User: How does a small protein grip a site where exposed strand backbone, which needs hydrogen-bond partners, lies among greasy and charged side chains? The target is a phage tail assembly chaperone from an unclassified Alcaligenes.

Target sequence: MRHDNLIYVLLKKYPAAVHGQDFWVGHPINRTTGEQSGAPFIMDWRLENTSMPTSEDIADLWQQYGEEALAYEFSTNARAQRDALLLELDSIVNNPLRFTSFEAVEQSSLAEYRQALLDVPQQAGFPNAIDWPKKPECIARA

Starting 65-residue minibinder: LSEHIRQPILNSEVMTKIFEKVADFFEENPQEDGFDVDGMVTASSELPEIRAAVAEGKRRVAAAQ

The two are predicted to dock like this:
């Protein structure tokens, strides 16, 4: 379970709770890699008239909402990756001097690549199995 | 780039409970290195208070031996 997965499943059961006001989550981290090194847990719980979820309660929430929480995480990560690729591409195609230096077939490939990136969230396998569009070779020449 | 190592501190009572819970975790897990808490500043694992709580948990283990 990732840090954000715990927040997600807690908010599914407690939709009125505000993360950062009613509860806080923490996790151990490897300071060298920046990677989460162990399971997340609730640091403080202040939601009125509601007992802090136990470890058993969290395990039950994970069993109920865990697949949905993972899909949300994968979707968020995939959209961030697509947006980074679009940003790179748009630095090229939104510059008239760079864009007009490409042949007409290359310009068409860039346009198709851009549309395929925009369409990633509509793929049948999204977000669990993504067919990433192949970057046109002419981008390396730019 | 970012100057926001420690912004904002929302509630001193909450922060005290969070830091004690970090120390408790590291008392039980002295092999771990760092800790990150969401809803604090970016890179909270580098906050002096988080580093002090980590060190306190590890100190408790050493004192118990």
């Amino acid at each position: 379970m990732r840090h954000d997965n715990l927040i997600y499943v807690l908010l599914k059961k407690y939709p009125a709770a505000v993360h950062g006001q009613d509860f806080w989550v923490g996790h151990p981290i490897n300071r060298t890699t920046g990677e989460q090194s162990g399971a997340p847990f609730i640091m403080d719980w202040r939601l009125e008239n509601t007992s802090m979820p136990t470890s058993e309660d969290i395990a039950d929430l994970w069993q109920q909402y865990g697949e949905e929480a993972l899909a949300y995480e994968f979707s968020t990560n995939a959209r961030a990756q697509r947006d980074a690729l679009l940003l790179e591409l748009d630095s090229i195609v939104n510059n008239p001097l760079r864009f007009t230096s490409f042949e007409a077939v290359e310009q068409s490939s860039l346009a198709e690549y851009r549309q395929a990136l925009l369409d990633v969230p509509q793929q049948a396998g999204f977000p669990n199995a993504i067919d990433w569009p192949k970057k046109p070779e002419c981008i390396a020449r730019a | 780039l970012s100057e926001h190592i420690r912004q904002p501190i929302l509630n001193s009572e909450v922060m005290t409970k969070i830091f004690e819970k970090v120390a408790d975790f590291f008392e039980e897990n002295p092999q771990e290195d760092g800790f990150d808490v969401d809803g604090m500043v970016t890179a909270s694992s580098e906050l002096p208070e988080i580093r002090a709580a980590v060190a306190e948990g590890k100190r408790r283990v050493a004192a118990a031996q």

Model: The starting binder pairs its first strand with the target's backbone at His27 and Ile29, and lays its second helix across the target's Trp24, Phe41 and Met43. All structures and binding changes here come from computational prediction, not measurement. Each round makes swaps in the parent, the best design so far.

User: How does Ile18Met + Val22Phe affect the bound state?

Model: It is predicted to be greatly destabilised. In the parent's second helix, Ile18 rests against target Trp24 and Met43, while Val22 grazes Met43. The variant cannot be placed reliably. Crowding is plausible, but neither swap can be blamed alone.

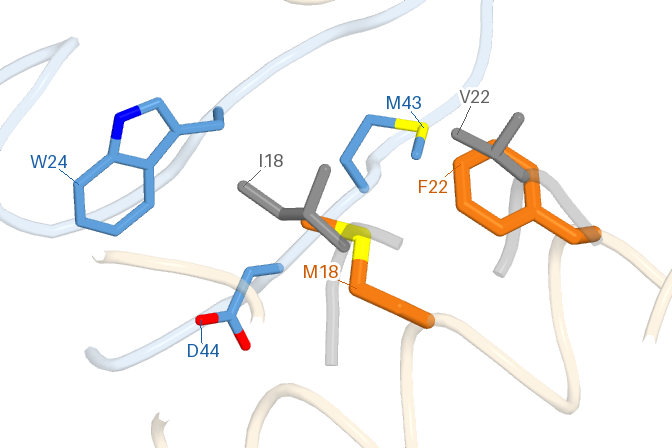
Ile18Met + Val22Phe, with old side chains gray, new ones orange, and target Trp24, Met43 and Asp44 blue. Only one of the repeated predictions is pictured each time, with dashes for its possible hydrogen bonds; some don't hold up in repeat predictions, and the text doesn't count them.

User: Is Lys21Ser + Arg51Ala a gain-of-binding variant?

Model: No, it loses predicted binding. Lys21, in the second helix, lies along target Phe41 and Met43 and hydrogen-bonds to the Ile42 backbone. The shorter serine bonds to the Met43 backbone instead and misses Phe41. In the third helix, Ala51 gives up contact with target Arg31, and binder Glu46 loses its salt bridge to that residue. Either site could be responsible.

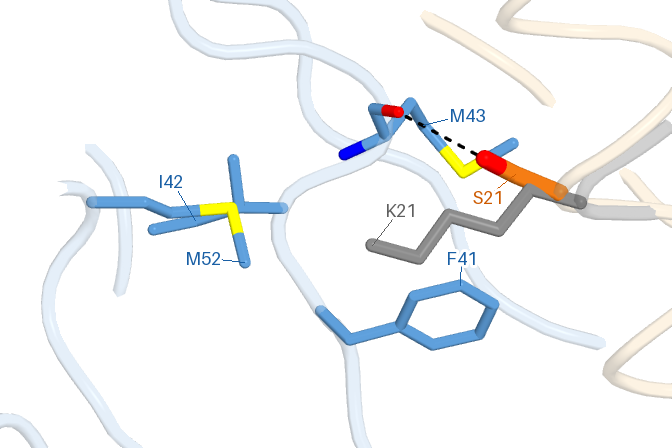
Lys21Ser beside target Phe41, Ile42 and Met43.

User: Does Leu10Glu hurt binding?

Model: No, it is predicted to help, and this variant becomes the parent. Leucine in the first helix only brushes target Gly20 and Trp24, and glutamate only brushes Arg46. A negative charge may suit that arginine's surroundings, though no salt bridge forms. Elsewhere, binder Val37 gains contact with target Trp24.

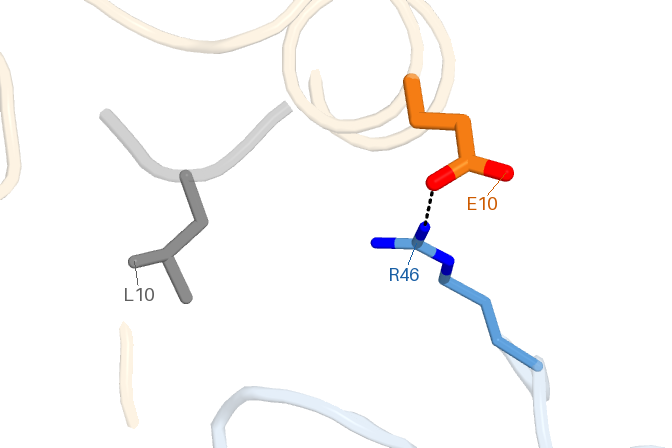
Leu10Glu near target Arg46, with the old binder laid onto the new pose.

User: Does Glu20Asp compromise binding relative to the new parent?

Model: No, modelled binding roughly matches it, so the parent stays. Neither acid at this second-helix position makes lasting contact with the target.

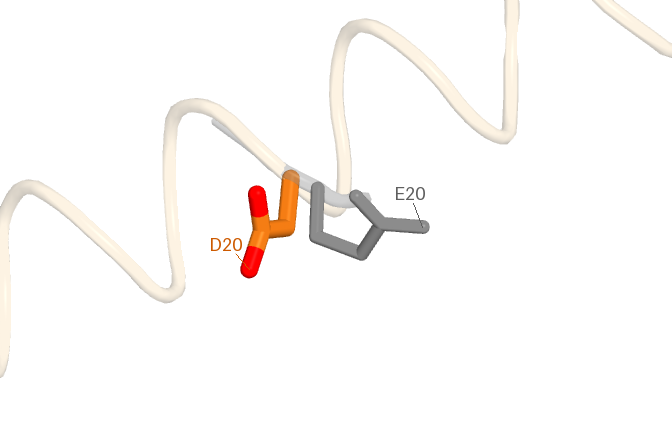
Glu20Asp, with no target residue close enough to draw.

User: Does Asn11Glu lose or gain affinity?

Model: Neither, by prediction. This first-helix position has no stable target partner as an amide or an acid.

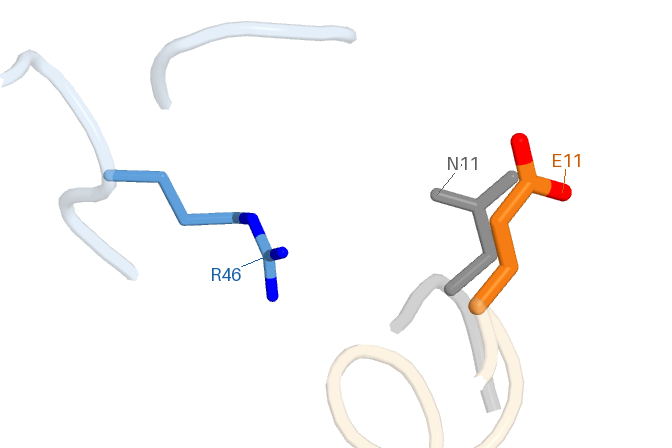
Asn11Glu with target Arg46.

User: What's the verdict on Glu10Asp + Phe35Trp?

Model: Indifferent, with no real change in computed binding. Asp10 keeps the charge but loses the glancing contact with target Arg46. On the first strand, Phe35 nestles among target Gly26, His27, Pro28, Phe41 and Met43, whereas the larger tryptophan loses touch with Gly26 and Met43. New contacts elsewhere, such as binder Met15 against target Trp24, may compensate.

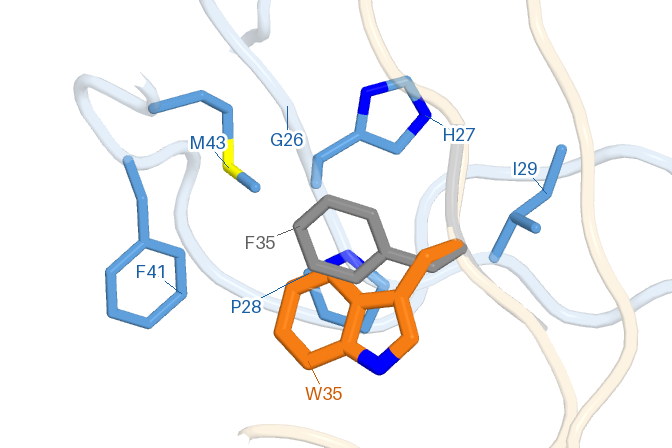
Phe35Trp among target His27, Pro28, Phe41 and Met43.

User: What does Val14Arg + Asp33Ser do to the bound state?

Model: Its predicted stability is essentially unaltered. Arg14, in the second helix, trades valine's contact with target Trp24 for a salt bridge to Asp44, but sits near the positive Arg46. In a binder loop, Ser33 keeps a hydrogen bond to the target's Arg31 backbone and adds one to Ile29. Gains and costs may cancel.

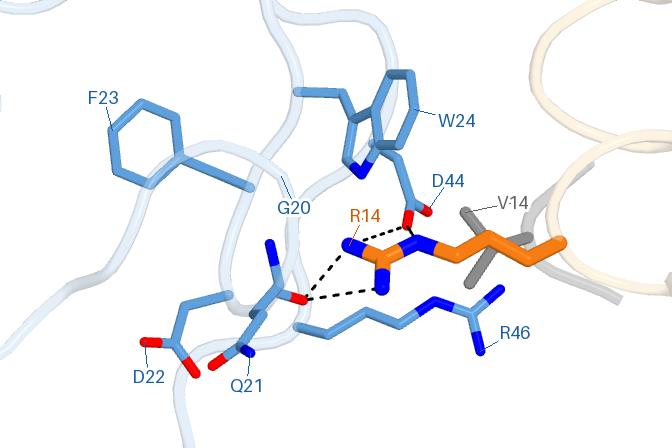
Val14Arg near target Gln21, Trp24, Asp44 and Arg46.

User: Should Lys21Tyr count as a gain of binding?

Model: No, it is expected to lose binding. The ring lies against target Phe41, Met43 and Asp44, but lysine's hydrogen bond to the Ile42 backbone disappears, as does binder Val14's contact with target Arg46. Extra packing apparently does not repay those losses.

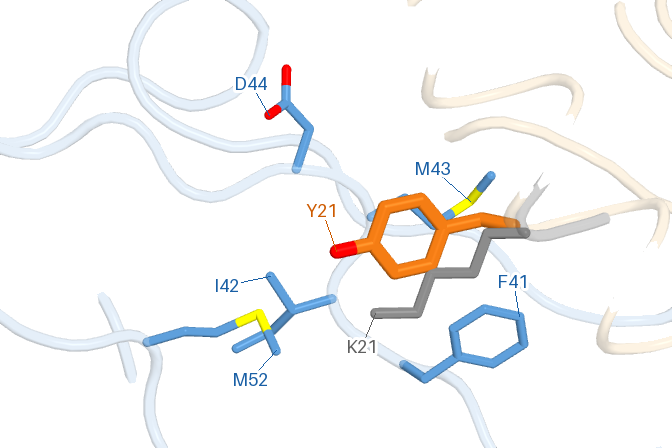
Lys21Tyr beside target Phe41, Ile42, Met43 and Asp44.

User: Does Lys21Phe hurt binding?

Model: Yes, predicted binding suffers. Phenylalanine meets target Phe41 and Met43, but its ring cannot hydrogen-bond to the backbone, and binder Ile18 slips off target Trp24. Together with the serine and tyrosine variants, this suggests that the spot prefers a long, flexible chain with a polar tip.

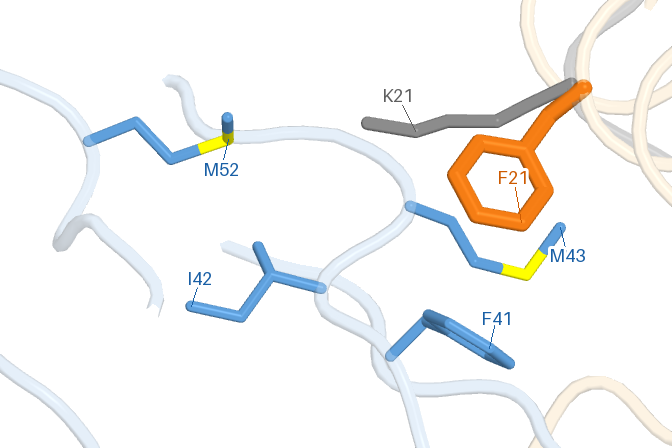
Lys21Phe beside target Phe41, Ile42 and Met43.

User: Does Gly39Tyr compromise binding relative to the parent?

Model: Yes, modelled binding is weaker. This loop glycine skims target His19, Gly20 and Trp24. Tyrosine presses against all three and bonds to the His19 backbone, but binder Glu32 and Val37 lose their contacts with target Pro28 and Trp24, respectively. Making room for the ring may shift the binder.

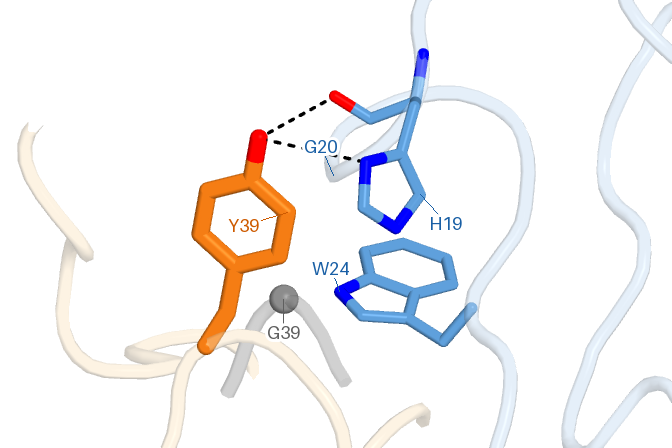
Gly39Tyr with target His19, Gly20 and Trp24.

User: Does Asp38Tyr lose or gain affinity?

Model: Predicted affinity stays about level. In the loop after the first strand, Asp38 hydrogen-bonds to target His3 and His27 but sits near the similarly charged Asp4. Tyrosine keeps the His27 bond and the backbone pairing with target Val25, and lies against His3 without bonding to it. Shedding the charge repulsion may offset that lost bond.

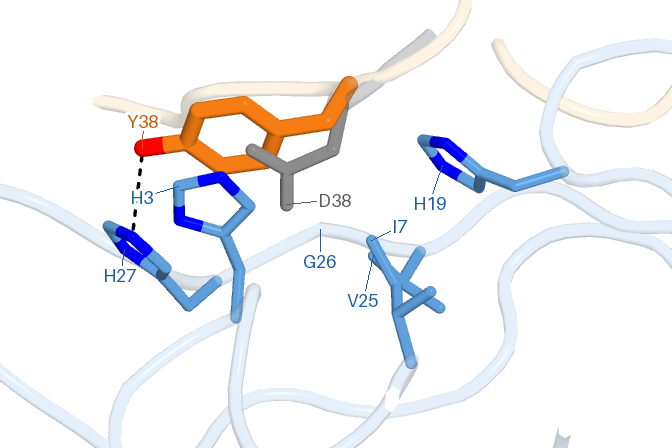
Asp38Tyr near target His3, His19, Val25 and His27.

User: What's the binding verdict on Asn11Glu + Asp38Glu?

Model: Indifferent, as computed binding hardly moves. Position 11 still finds no lasting partner. Glu38 preserves the hydrogen bonds to target His3 and His27 and the backbone pairing with Val25, so the longer acid seems to do much the same job.

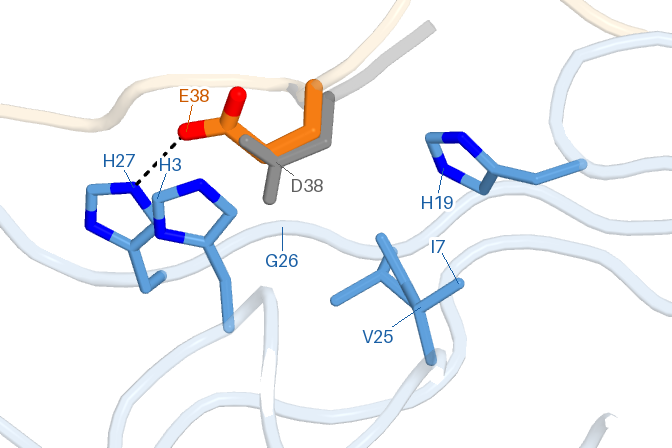
Asp38Glu with target His3, Val25 and His27.

User: How would you characterise the impact of Gly39Ile on the bound state?

Model: It is strongly destabilised in the prediction. Isoleucine only grazes target Trp24, while binder Glu32, Val37 and Asp38 lose their packing against target Pro28, Trp24 and His3, respectively. The loop may need glycine's small size or backbone freedom, and isoleucine offers none of tyrosine's compensating contacts.

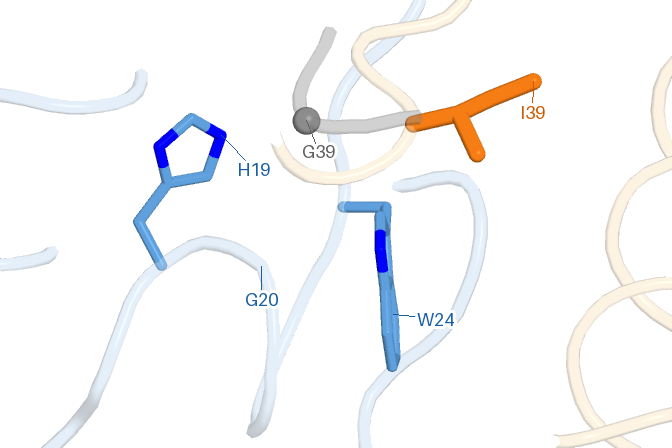
Gly39Ile near target His19, Gly20 and Trp24.

User: Should Asn11His + Val14Thr be considered a gain-of-binding variant?

Model: Yes, it gains predicted binding and becomes the parent. Threonine is shaped like valine but carries a hydroxyl, so it stays against target Trp24 while adding a hydrogen bond to Arg46. Along the same helix, binder Met15 now meets target Trp24, and binder Ile18 reaches target Asp44. His11 makes no persistent contact, which points toward Thr14 as the cause, but neither swap is tested alone.

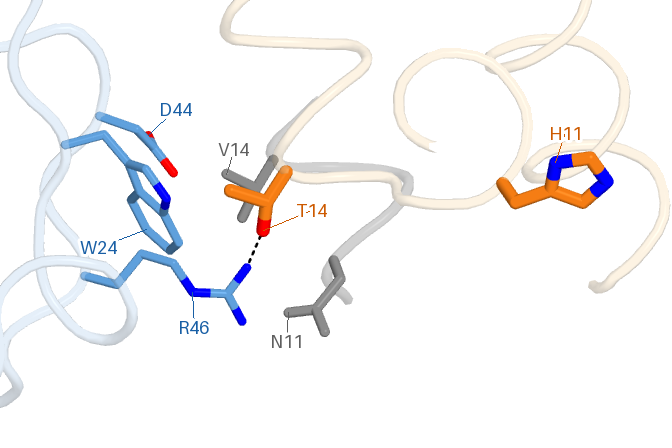
Asn11His + Val14Thr with target Trp24, Asp44 and Arg46.

User: Does Phe35Lys + Asp36Gln hurt binding?

Model: Yes, predicted binding suffers severely. In the parent's first strand, Phe35 covers the greasy patch around target Pro28, Phe41 and Met43, while Asp36 pairs with the target's His27 backbone. The variant has no dependable bound arrangement. Putting a charge in the ring's place is the likelier problem, though the two swaps are not separated.

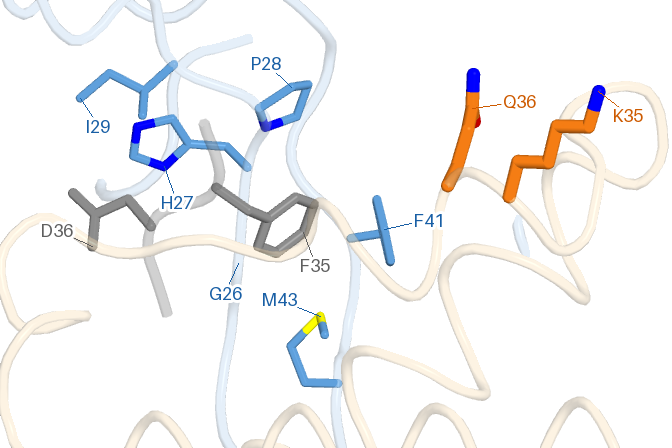
Phe35Lys + Asp36Gln laid onto the parent's pose, near target His27, Pro28, Ile29, Phe41 and Met43.

User: Does Asp38Tyr compromise binding relative to this parent?

Model: Yes, this time modelled binding weakens. Here the aspartate side chain hydrogen-bonds to target His3, His19 and the Val25 backbone. Tyrosine gives those up for a bond to His27, and the newly gained contacts of binder Met15 and Ile18 vanish. A swap that is neutral in one parent can cost another, perhaps because there is more to disturb.

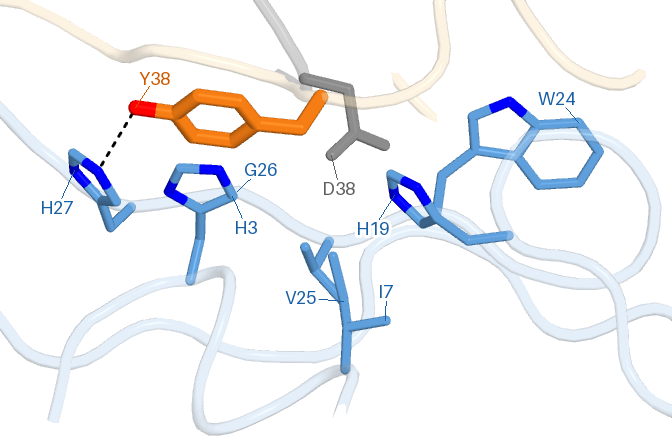
Asp38Tyr beside target His3, His19, Val25 and His27.

User: Does Phe25Trp lose or gain affinity?

Model: No real shift is predicted. Either ring at this second-helix position rests on target Pro28 and Phe41. Binder Glu32 loses its hold on target Pro28 and Ser37, with no evident net cost.

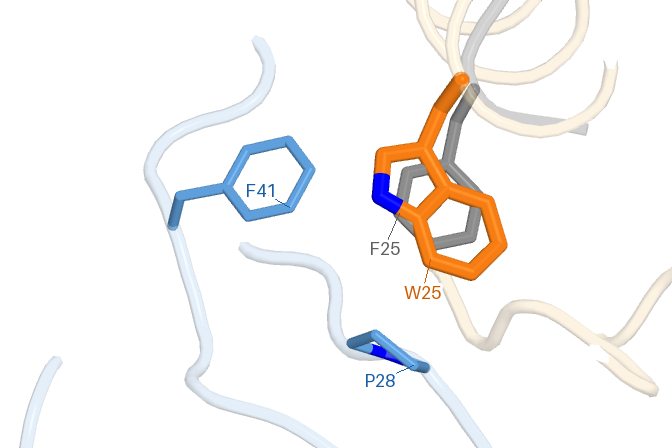
Phe25Trp with target Pro28 and Phe41.

User: What's the verdict on His11Glu + Asp36Asn?

Model: Indifferent, with expected binding about the same. Position 11 again stays unengaged. Asn36 retains the backbone pairing with target His27 and the packing against His27 and Ile29, so the negative charge there appears dispensable.

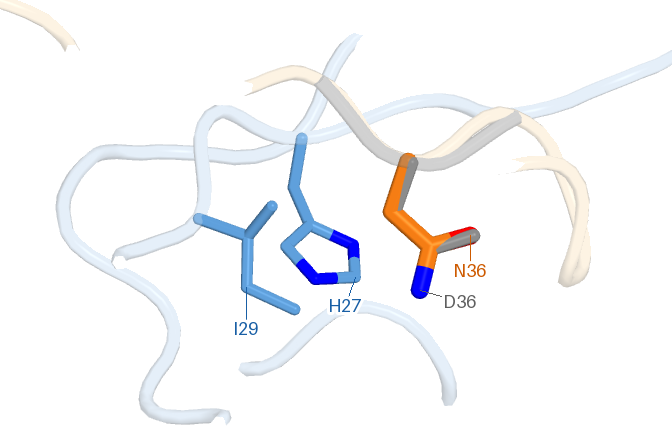
Asp36Asn beside target His27 and Ile29.

User: Which design comes out best, and what does this target want from a binder?

Model: The best carries Leu10Glu + Asn11His + Val14Thr and is predicted to bind far better than the start, with a confidently modelled interface.

Final sequence: LSEHIRQPIEHSETMTKIFEKVADFFEENPQEDGFDVDGMVTASSELPEIRAAVAEGKRRVAAAQ

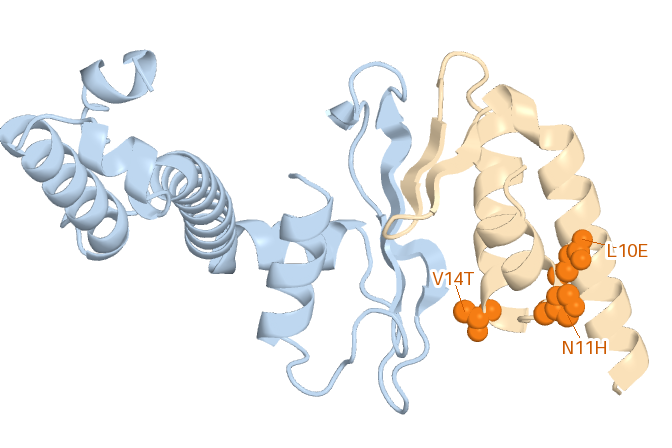
The whole final complex, with the target pale blue, the binder pale orange, and side chains that differ from the start as orange spheres.

The predictions favor a binder that pairs its backbone at Gly34, Asp36 and Asp38 with target Ile29, His27 and Val25. Beside that pairing, aromatic rings at binder positions 25 and 35 cover target Pro28 and Phe41, with tryptophan tolerated but offering no gain. Binder Met15 and Ile18 supply greasy contact with target Trp24, and Ile18 also covers Met43.

Around this core, they favor side chains that both pack and hydrogen-bond: binder Thr14 between target Trp24 and Arg46, binder Lys21 along target Met43, and binder Asp38 by target His3 and His19. An acid suits binder position 10 better than leucine, while positions 11 and 20 seem indifferent to the acidic swaps tried.

They argue against rings at binder position 21, bulky replacements for Gly39, and tyrosine at 38 in the final design. Judging only from paired swaps, they also discourage a charge at 35 and repacking positions 18 and 22 with added bulk.